# Side-chain recognition between an antibody Fv and a GIY-YIG domain protein

The target is a bacterial GIY-YIG domain-containing protein.

Target sequence: MTRAWVYMLTNRPDGVLYTGMCNADLRRRIWEHREGGGSSFTHKYNCKRLVWFSGFVDVTAAAEQERRMKRWKRVWKVELIEQANPDWRDLYPDISG

Starting Fv, with each chain numbered sequentially: VH: QVQLVQSGAEVKKPGASVKVSCKASGYTSTNDTSNWMRQAPGQGLEWMGWIFINDGQTKYADKFQGRVTFTLDTSISTAYMELSRLRSDDTAVYYCARNQFPSNFLQYWGQGTLVTVSS VL: DVVMTQSPLSLPVTLGQPASISCRSSQSLVSSRGTNRLHWYLQKPGQSPQLLIYKASNRASGVPDRFSGSGSGTDFTLKISRVEAEDVGVYYCMQMVRAPYTFGQGTKLEIK

Co-folded model of the target and the binder:
């Protein structure tokens, strides 16, 4: 059973990237970002497009993944996104259904 | 550096299922995907889908949706592909292949597993 | 689906002569970052496929420099400047821009 999520938001393909983690419903957390209430960063840069996410049973593993990703060079984050989502599609509809 | 070793050849009857294993050794990343391909005798390569090592998220080619399942046992660095309701045209060599993140092309391939489906 | 079309399907070549293989896609293989997600593989007789060229033009580790890749968008070419006996096998192009990932039909290279 998934207990935590790590995700990336962007404003456009190959755009500004935000890395986040939540212990709650991923759908609700992404909705908060899309409505401008998620964080000052995502509000400022209009990061509403969900382009990558991964679920974790172990919350500590999720926290470690988020910490590593925030320190990665941009090219590594981009390659992670494009591995599963080469068109930078907004994945929010996929988790809303 | 990365080595993929697959389970041995299998002979199955139509209607059965087969489960092929793919064990990885060497330097790997949880951010890799394990991809599965097949090649019917004398034919080309066909992609079946991938599984994300980190969380077990899958993508299946539509042709195999509903018949194929990818799973992981991360404790032994092994990916599995199970194909159900086998028919004679599923006879093929099945390959696993893997990238090495942050590279996202399939650099490492298993040796292949021949699955023969005959009456 | 992105359809990959290789030409020729059969390629008999005299030792020491050049060879050229074409791969065309039904859709652009350029990612949002402007890179071509087109890869070339060689399957030698009785072996698994091995990577030759990634992202259209980059040689994989250990691949001799007589192999080169070129092209962009929908038209790609693999060239062998001087064919050797060890080059015998079936060559495949593969796109990884959009699932389902697809291969060309293969080009069987033989020494005549």
């Amino acid at each position: 059973m998934t207990r935590a999520w790590v995700y990336m938001l962007t404003n456009r393909p190959d755009g500004v990237l935000y890395t986040g983690m939540c212990n709650a419903d991923l759908r609700r957390r992404i909705w908060e970002h899309r409505e401008g209430g998620g964080s000052s960063f995502t509000h400022k840069y209009n990061c509403k497009r969900l382009v990558w996410f991964s679920g974790f049973v172990d919350v500590t593993a999720a926290a470690e993944q988020e910490r590593r990703m925030k320190r990665w060079k941009r090219v590594w984050k981009v390659e992670l996104i494009e591995q599963a989502n080469p068109d930078w599609r907004d994945l929010y509809p996929d988790i809303s259904g | 550096q990365v080595q993929l070793v697959q389970s041995g050849a299998e002979v199955k009857k139509p209607g059965a299922s087969v489960k092929v294993s793919c064990k990885a050794s060497g330097y790997t990343s949880t951010n890799d995907t394990s991809n599965w391909m097949r090649q019917a005798p004398g034919q080309g390569l066909e992609w079946m889908g991938w599984i994300f090592i980190n969380d077990g998220q899958t993508k299946y080619a539509d042709k195999f949706q509903g018949r194929v399942t990818f799973t992981l046992d991360t404790s032994i660095s092994t990916a599995y592909m199970e194909l159900s309701r086998l028919r004679s045209d599923d006879t093929a060599v099945y390959y696993c292949a893997r990238n090495q993140f942050p590279s996202n092309f399939l650099q490492y391939w298993g040796q292949g597993t021949l699955v023969t489906v005959s009456s | 689906d992105v359809v990959m079309t290789q030409s020729p399907l059969s390629l008999p070549v005299t030792l020491g002569q050049p060879a050229s293989i074409s791969c065309r896609s039904s859709q652009s293989l350029v990612s949002s970052r402007g890179t071509n997600r087109l890869h070339w593989y060689l399957q030698k007789p009785g072996q698994s496929p091995q990577l030759l060229i990634y992202k259209a033009s980059n040689r994989a580790s250990g691949v001799p420099d007589r192999f080169s890749g070129s092209g962009s968008g929908t038209d790609f070419t693999l060239k062998i400047s001087r064919v050797e006996a060890e080059d015998v096998g079936v060559y495949y192009c593969m796109q990884m821009v959009r699932a389902p990932y697809t291969f060309g039909q293969g080009t069987k290279l033989e020494i005549k």

All structures and binding effects described here are predicted by computation, and none has been measured in the laboratory.

## 1. Light-chain S31G

Light-chain Ser31, in CDR-L1, only grazes Glu82 on a target helix. Removing its side chain is predicted to be beneficial relative to the starting design, and S31G is carried forward.

Glycine makes equally little contact with Glu82. The gains appear elsewhere: heavy-chain Asn54 hydrogen-bonds to the backbone of target Gly55, and heavy-chain Asp55 packs against the same residue. A more flexible loop may let the Fv settle differently, but the local contacts do not explain the result.

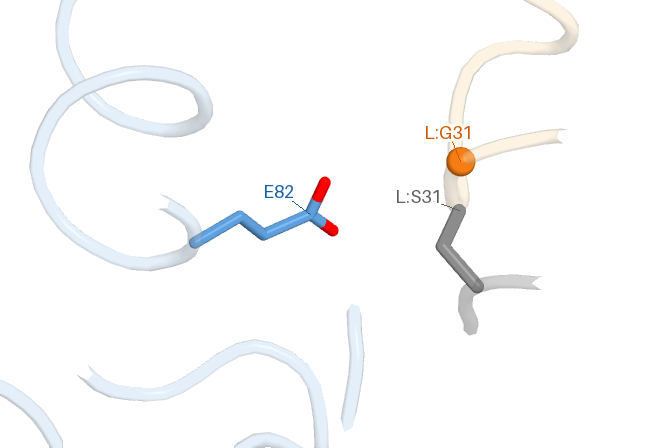
Light-chain S31G beside target Glu82, with the old side chain in gray, the new one in orange and target residues in blue. Here and below, any dashes link polar atoms that lie close in one sampled model; the text follows the consensus of the predictions, so the two can differ.

## 2. Heavy-chain D55S

Heavy-chain Asp55, in CDR-H2, lies against a target strand and hydrogen-bonds to Ser54 and the Gly55 backbone there. The mutation to serine is predicted to be strongly deleterious and is not kept.

Serine scarcely reaches either partner. Heavy-chain Asn54 also loses its hydrogen bonds to them, and heavy-chain Gln57 loses its bond to the backbone of target Phe53. The longer reach of the carboxylate probably holds a whole polar network in register.

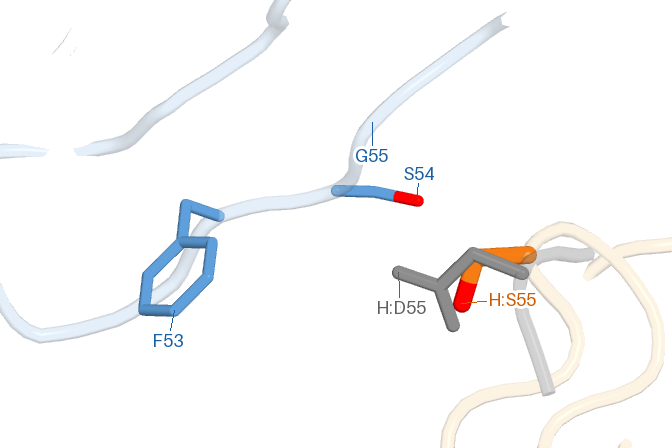
Heavy-chain D55S with target Phe53, Ser54 and Gly55.

## 3. Light-chain G31N

Asparagine replaces light-chain Gly31, which lies at the fringe of target Glu82. Compared with the best design so far, the predicted effect is deleterious, so glycine stays.

Asn31 hydrogen-bonds to target Glu82 and the Pro86 backbone. Next door, light-chain Ser32 trades its bond to Glu82 for one to the backbone of target Asp87, while heavy-chain Asn54 loses its bond to target Gly55. The new bonds may not repay the rearrangement that accompanies them.

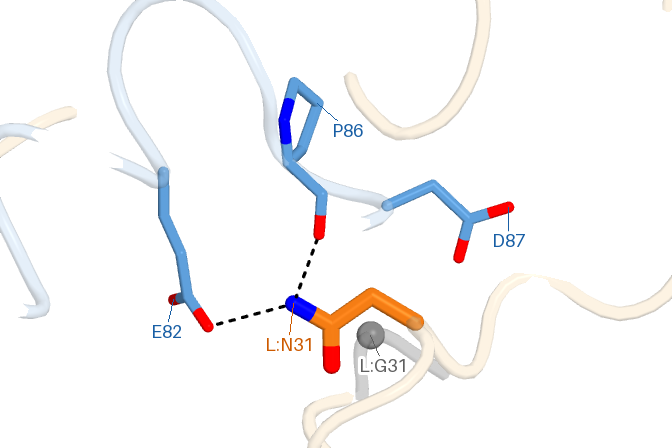
Light-chain G31N with target Glu82, Pro86 and Asp87, the old binder laid onto the new pose.

## 4. Heavy-chain T30I

Heavy-chain Thr30, in CDR-H1, has no lasting contact with the target. Isoleucine here is predicted to be beneficial, and T30I joins light-chain S31G in the best design so far.

Ile30 packs against target Phe56. Isoleucine keeps the branched shape of threonine but replaces its hydroxyl with a larger hydrocarbon group, which likely covers part of the aromatic ring without disturbing nearby hydrogen bonds.

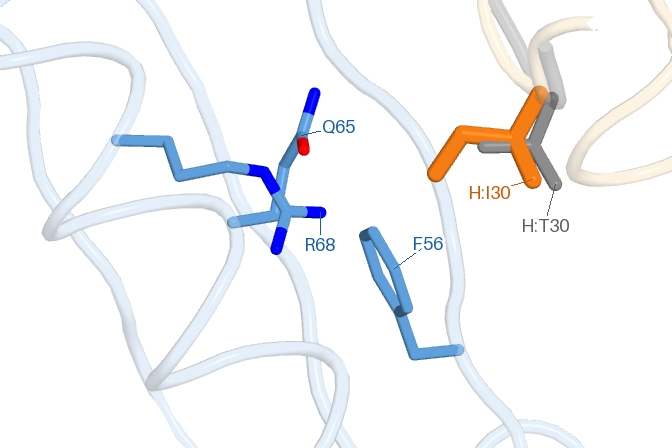
Heavy-chain T30I with target Phe56, Gln65 and Arg68.

## 5. Heavy-chain Q57E

In CDR-H2, heavy-chain Gln57 hydrogen-bonds to the backbone of target Phe53. Exchanging it for glutamate is predicted to be strongly deleterious, and the design is set aside.

Glu57 makes no stable contact. Heavy-chain Asn31 also loses its contacts with target Leu80 and Gln83, and heavy-chain Asn54 its bond to target Gly55. Glutamine can donate a hydrogen bond to a backbone carbonyl, whereas the similarly shaped carboxylate cannot, which probably accounts for the loss.

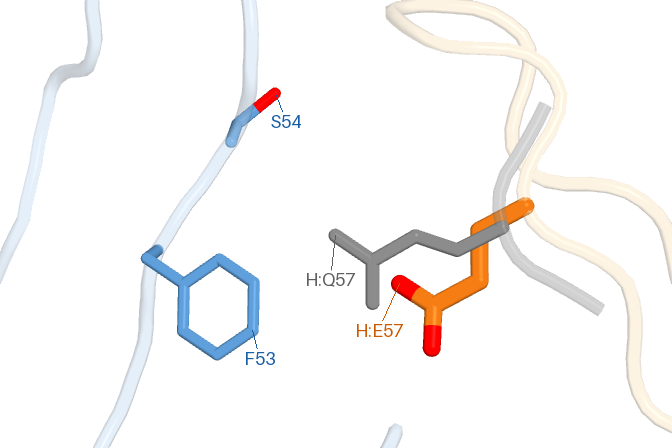
Heavy-chain Q57E with target Phe53 and Ser54.

## 6. Light-chain R98V

Light-chain Arg98, in CDR-L3, forms a salt bridge with Asp87 in a target loop. Valine in its place is predicted to be deleterious, so arginine is retained.

Short and uncharged, Val98 finds no steady partner, and light-chain Tyr101 loses its hydrogen bond to the backbone of target Gln83. A new salt bridge between light-chain Arg33 and target Glu79 apparently fails to compensate.

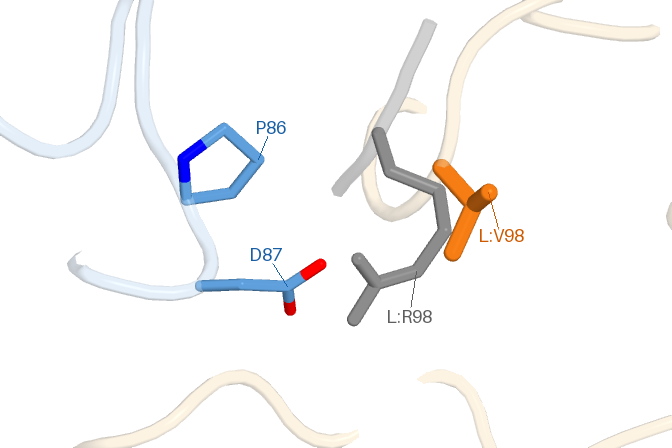
Light-chain R98V with target Pro86 and Asp87.

## 7. Light-chain S32Y

This design puts tyrosine at light-chain Ser32, which touches target Asp14 and hydrogen-bonds to target Glu82. The mutation is predicted to be neutral, leaving the best design so far unchanged.

Tyr32 still rests against Asp14 but makes no bond to Glu82. The larger surface of the ring may roughly offset the missing polar interaction.

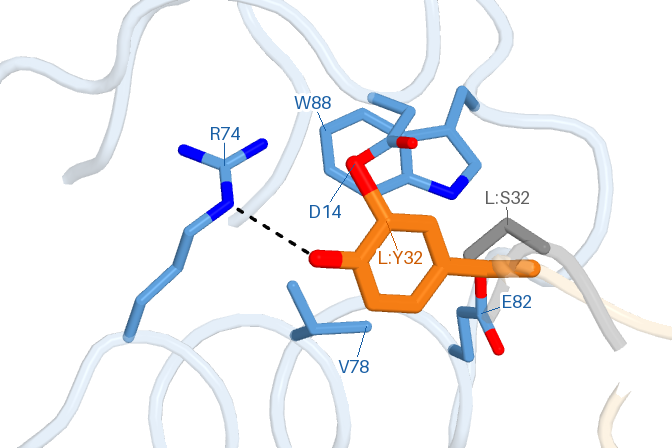
Light-chain S32Y with target Asp14, Arg74, Val78, Glu82 and Trp88.

## 8. Heavy-chain D55T and N104Y, light-chain R33E

Heavy-chain Asp55 bonds to target Ser54 and Gly55, while heavy-chain Asn104, in CDR-H3, bonds to target Glu79 and touches Gln83. Light-chain Arg33 forms a salt bridge with target Asp14 and lies against Val78, near the like charge of Arg74. Together, D55T, N104Y and R33E are predicted to be strongly deleterious, and none is kept.

The complex cannot be modelled reliably, so the new contacts are unknown. Shortening the aspartate, crowding the helix and bringing a negative charge toward acidic residues could each contribute.

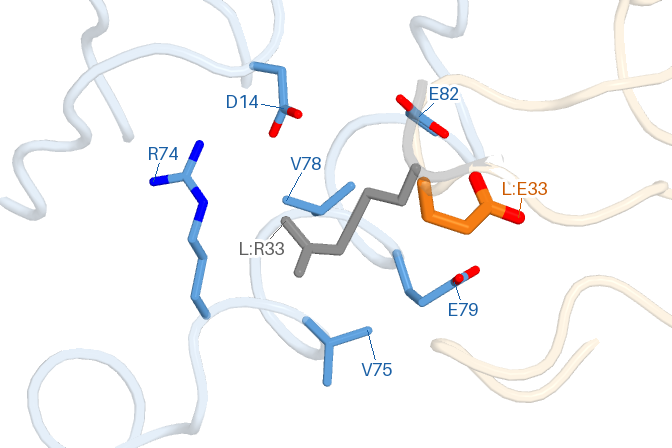
Light-chain R33E with target Asp14, Arg74, Val78, Glu79 and Glu82, the variant laid onto the earlier design's pose.

## 9. Light-chain G31S, S32Y and R33S

Three adjacent CDR-L1 residues change at once. Light-chain Gly31 skims target Glu82, light-chain Ser32 bonds to Glu82 and touches target Asp14, and light-chain Arg33 pairs with Asp14 near target Arg74 and Val78. The combination is predicted to be beneficial and becomes the best design so far.

Light-chain Ser31 and Ser33 both hydrogen-bond to Glu82, the latter through its backbone as well. Between them, Tyr32 packs against target Pro13, Asp87 and Trp88. Elsewhere, heavy-chain Trp50 gains contact with target Gln83, while heavy-chain Asn31 and Asn99 lose their bonds to it.

Tyrosine alone is predicted to be neutral, and glycine is favored over serine at position 31 in the original loop, so context seems to matter. The small serines may take over Glu82 while letting the ring reach a new site, but no single mutation can be credited.

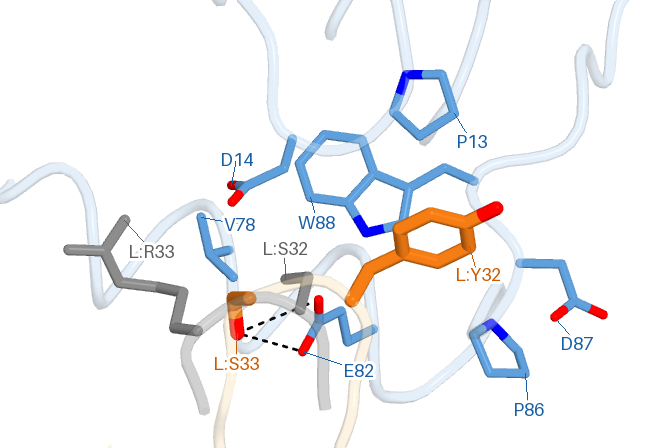
Light-chain S32Y and R33S with target Pro13, Asp14, Glu82, Asp87 and Trp88.

## 10. Heavy-chain N54Y

Heavy-chain Asn54, in CDR-H2, hydrogen-bonds to target Ser54 and the Gly55 backbone and leans on Phe56. For tyrosine, the predicted effect is strongly deleterious, and asparagine remains.

Tyr54 keeps only the Phe56 contact. Heavy-chain Ile30, Trp50 and Asp55 lose their packing against target Phe56, Gln83 and Ser54, respectively. The rigid ring seems to displace its neighbors while offering nothing in exchange for the amide's hydrogen bonds.

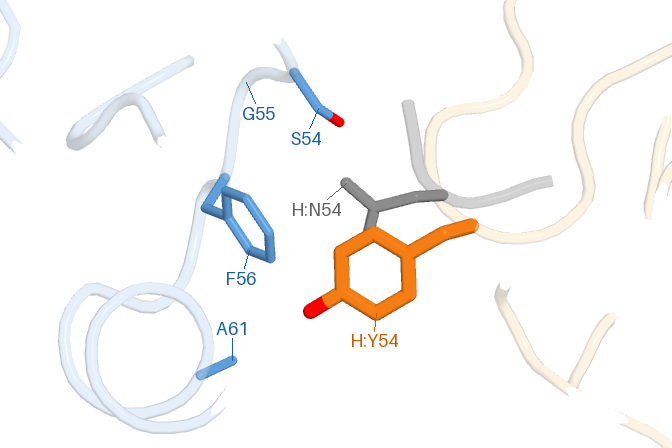
Heavy-chain N54Y with target Ser54, Gly55, Phe56 and Ala61.

## 11. Heavy-chain N31Y, light-chain Y32F and S33F

Heavy-chain Asn31, in CDR-H1, bonds to target Gln65 and touches Trp72. Light-chain Tyr32 rests on target Pro13, Asp87 and Trp88, and light-chain Ser33 bonds to target Glu82. The three aromatic replacements are jointly predicted to be strongly deleterious and are dropped.

Heavy-chain Tyr31 keeps the old contacts and adds target Leu80 and Gln83. Light-chain Phe33 covers target Pro13, Asp14, Val78 and Trp88, while light-chain Phe32 retains only Pro13. Neither light-chain position 31 nor 33 now bonds to Glu82. Depriving that carboxylate of these donors is a plausible cost, although the mutations cannot be separated.

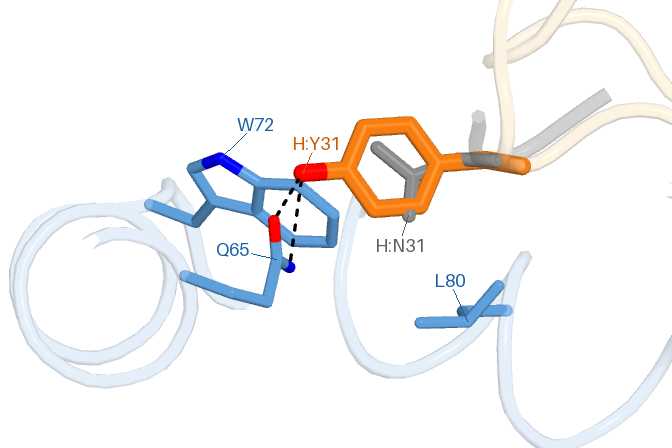
Heavy-chain N31Y with target Gln65, Trp72 and Leu80.

## 12. Heavy-chain F101V, light-chain S31Y and Y32N

Heavy-chain Phe101, in CDR-H3, sits against target Trp72, Trp76 and Leu80. Light-chain Ser31 bonds to target Glu82, and light-chain Tyr32 covers target Pro13, Asp87 and Trp88. This set of mutations is predicted to be strongly deleterious and goes no further.

No dependable model of the complex emerges. Removing two well-packed rings and putting a bulky one in place of a serine could spoil the fit of both chains, but each mutation's share is unknown.

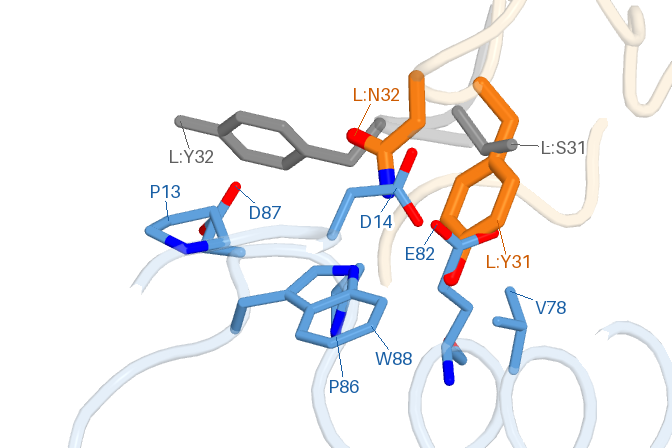
Light-chain Y32N and S31Y with target Pro13, Glu82, Asp87 and Trp88, the variant laid onto the earlier design's pose.

## 13. Heavy-chain N54L

Leucine replaces heavy-chain Asn54, the partner of target Ser54, Gly55 and Phe56. The predicted effect is neutral, and the best design so far keeps asparagine.

Leu54 packs against target Trp52, Phe56 and Gln65. The amide's hydrogen bonds disappear, along with some contacts of heavy-chain Ile30 and Asp55. Nonpolar packing by a side chain of similar size appears to balance these losses.

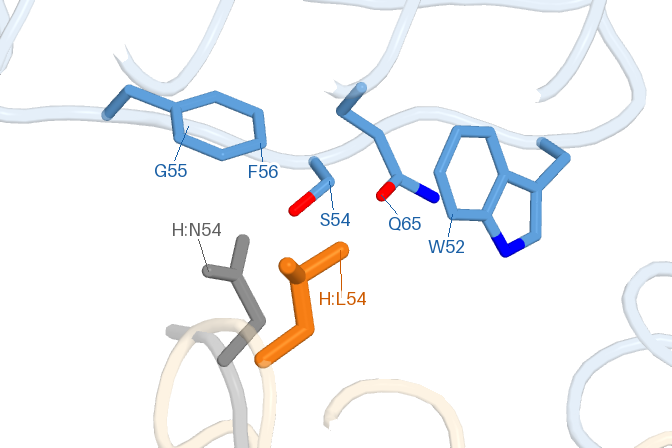
Heavy-chain N54L with target Trp52, Ser54, Gly55, Phe56 and Gln65.

## 14. Light-chain Y32F, R37H and R98Y

Light-chain Tyr32 contacts target Pro13, Asp87 and Trp88. Light-chain Arg37, in CDR-L1, forms salt bridges with target Glu79 and Glu82, and light-chain Arg98 pairs with Asp87 while touching target Pro86. Changing all three is predicted to be deleterious, so the design is not adopted.

Phe32 preserves the ring's contacts, and Tyr98 packs against Pro86 and Asp87 and hydrogen-bonds to the latter. His37 hardly reaches the glutamates, and heavy-chain Thr33 and Trp50 lose their packing against target Gln83. The missing salt bridges are the likeliest cause, though this design does not isolate them.

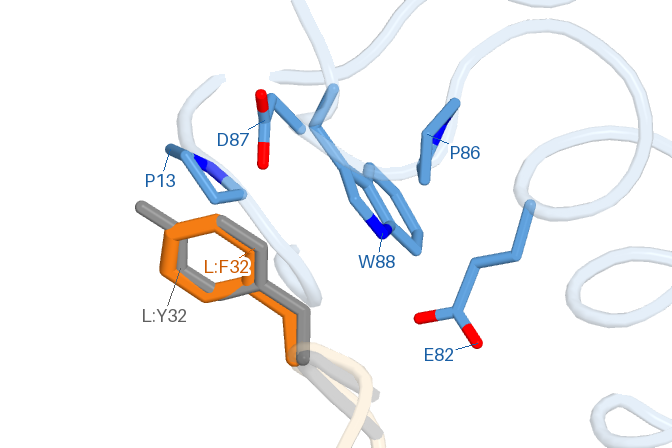
Light-chain Y32F with target Pro13, Glu82, Pro86, Asp87 and Trp88.

## 15. Heavy-chain D55S

Heavy-chain Asp55 still bonds to target Ser54 and Gly55, now in a design with heavy-chain Ile30 and the altered CDR-L1. Serine is again predicted to be strongly deleterious and is rejected.

Ser55 makes only glancing contact, heavy-chain Asn54 loses its bonds to the strand, and Ile30 leaves target Phe56. The same result in two backgrounds supports the view that the aspartate positions its neighbors.

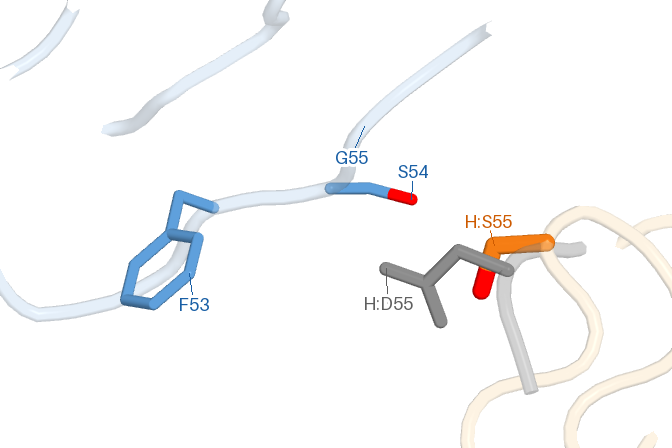
Heavy-chain D55S with target Phe53, Ser54 and Gly55.

## 16. Heavy-chain N54W

Tryptophan takes the place of heavy-chain Asn54, which bonds to target Ser54 and Gly55 and touches Phe56. The mutation is predicted to be deleterious and is not carried forward.

Trp54 keeps those bonds and packs broadly against target Val6, Trp52, Ser54, Phe56, Gln65 and Met69. As with tyrosine, however, heavy-chain Ile30, Trp50 and Asp55 lose packing contacts. Tryptophan's own interactions may soften the cost of a large ring here without cancelling it.

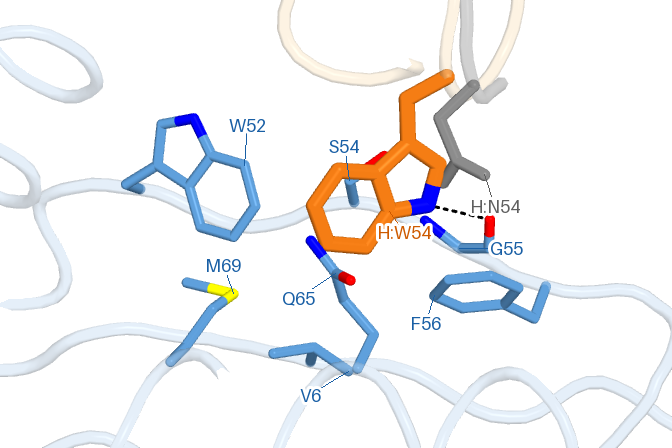
Heavy-chain N54W with target Val6, Trp52, Ser54, Gly55, Phe56, Gln65 and Met69.

## What the target asks of a binder

The best design overall is design 9, which is predicted to bind far better than the start. It carries heavy-chain T30I and light-chain S32Y and R33S, with light-chain position 31 back at serine.

Final sequence: VH: QVQLVQSGAEVKKPGASVKVSCKASGYTSINDTSNWMRQAPGQGLEWMGWIFINDGQTKYADKFQGRVTFTLDTSISTAYMELSRLRSDDTAVYYCARNQFPSNFLQYWGQGTLVTVSS VL: DVVMTQSPLSLPVTLGQPASISCRSSQSLVSYSGTNRLHWYLQKPGQSPQLLIYKASNRASGVPDRFSGSGSGTDFTLKISRVEAEDVGVYYCMQMVRAPYTFGQGTKLEIK

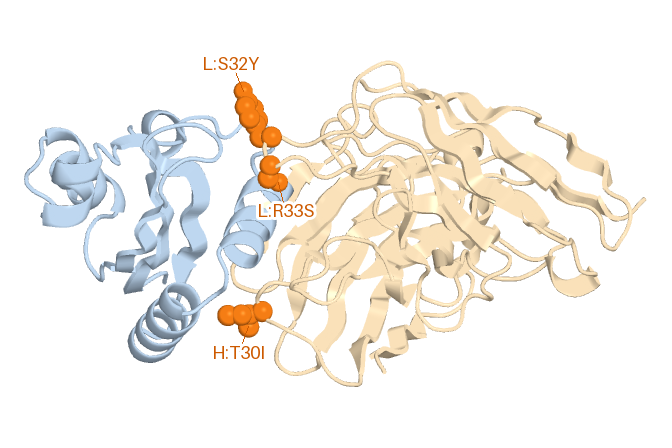
The whole final complex, with the target in pale blue, the binder in pale orange and side chains that differ from the start as orange spheres.

Along the target strand from Phe53 to Phe56, the predictions favor precise polar partners, namely heavy-chain Asp55 and Gln57, with nonpolar Ile30 alongside. Heavy-chain position 54 accepts a medium-sized side chain, either asparagine or leucine. The target's hydrophobic patch of Trp72, Trp76 and Leu80 is met by the ring of heavy-chain Phe101, although no design changes that residue alone.

At the acidic target residues Glu79, Glu82 and Asp87, the predictions favor positive charges and small hydrogen-bond donors: light-chain Arg37 and Arg98, and serines at light-chain positions 31 and 33 flanking an aromatic Tyr32.

They disfavor shortening heavy-chain Asp55, an acid at heavy-chain position 57, large rings at heavy-chain position 54, and combinations that strip the target's carboxylates of their partners. An added contact is best judged by what happens to the interactions around it.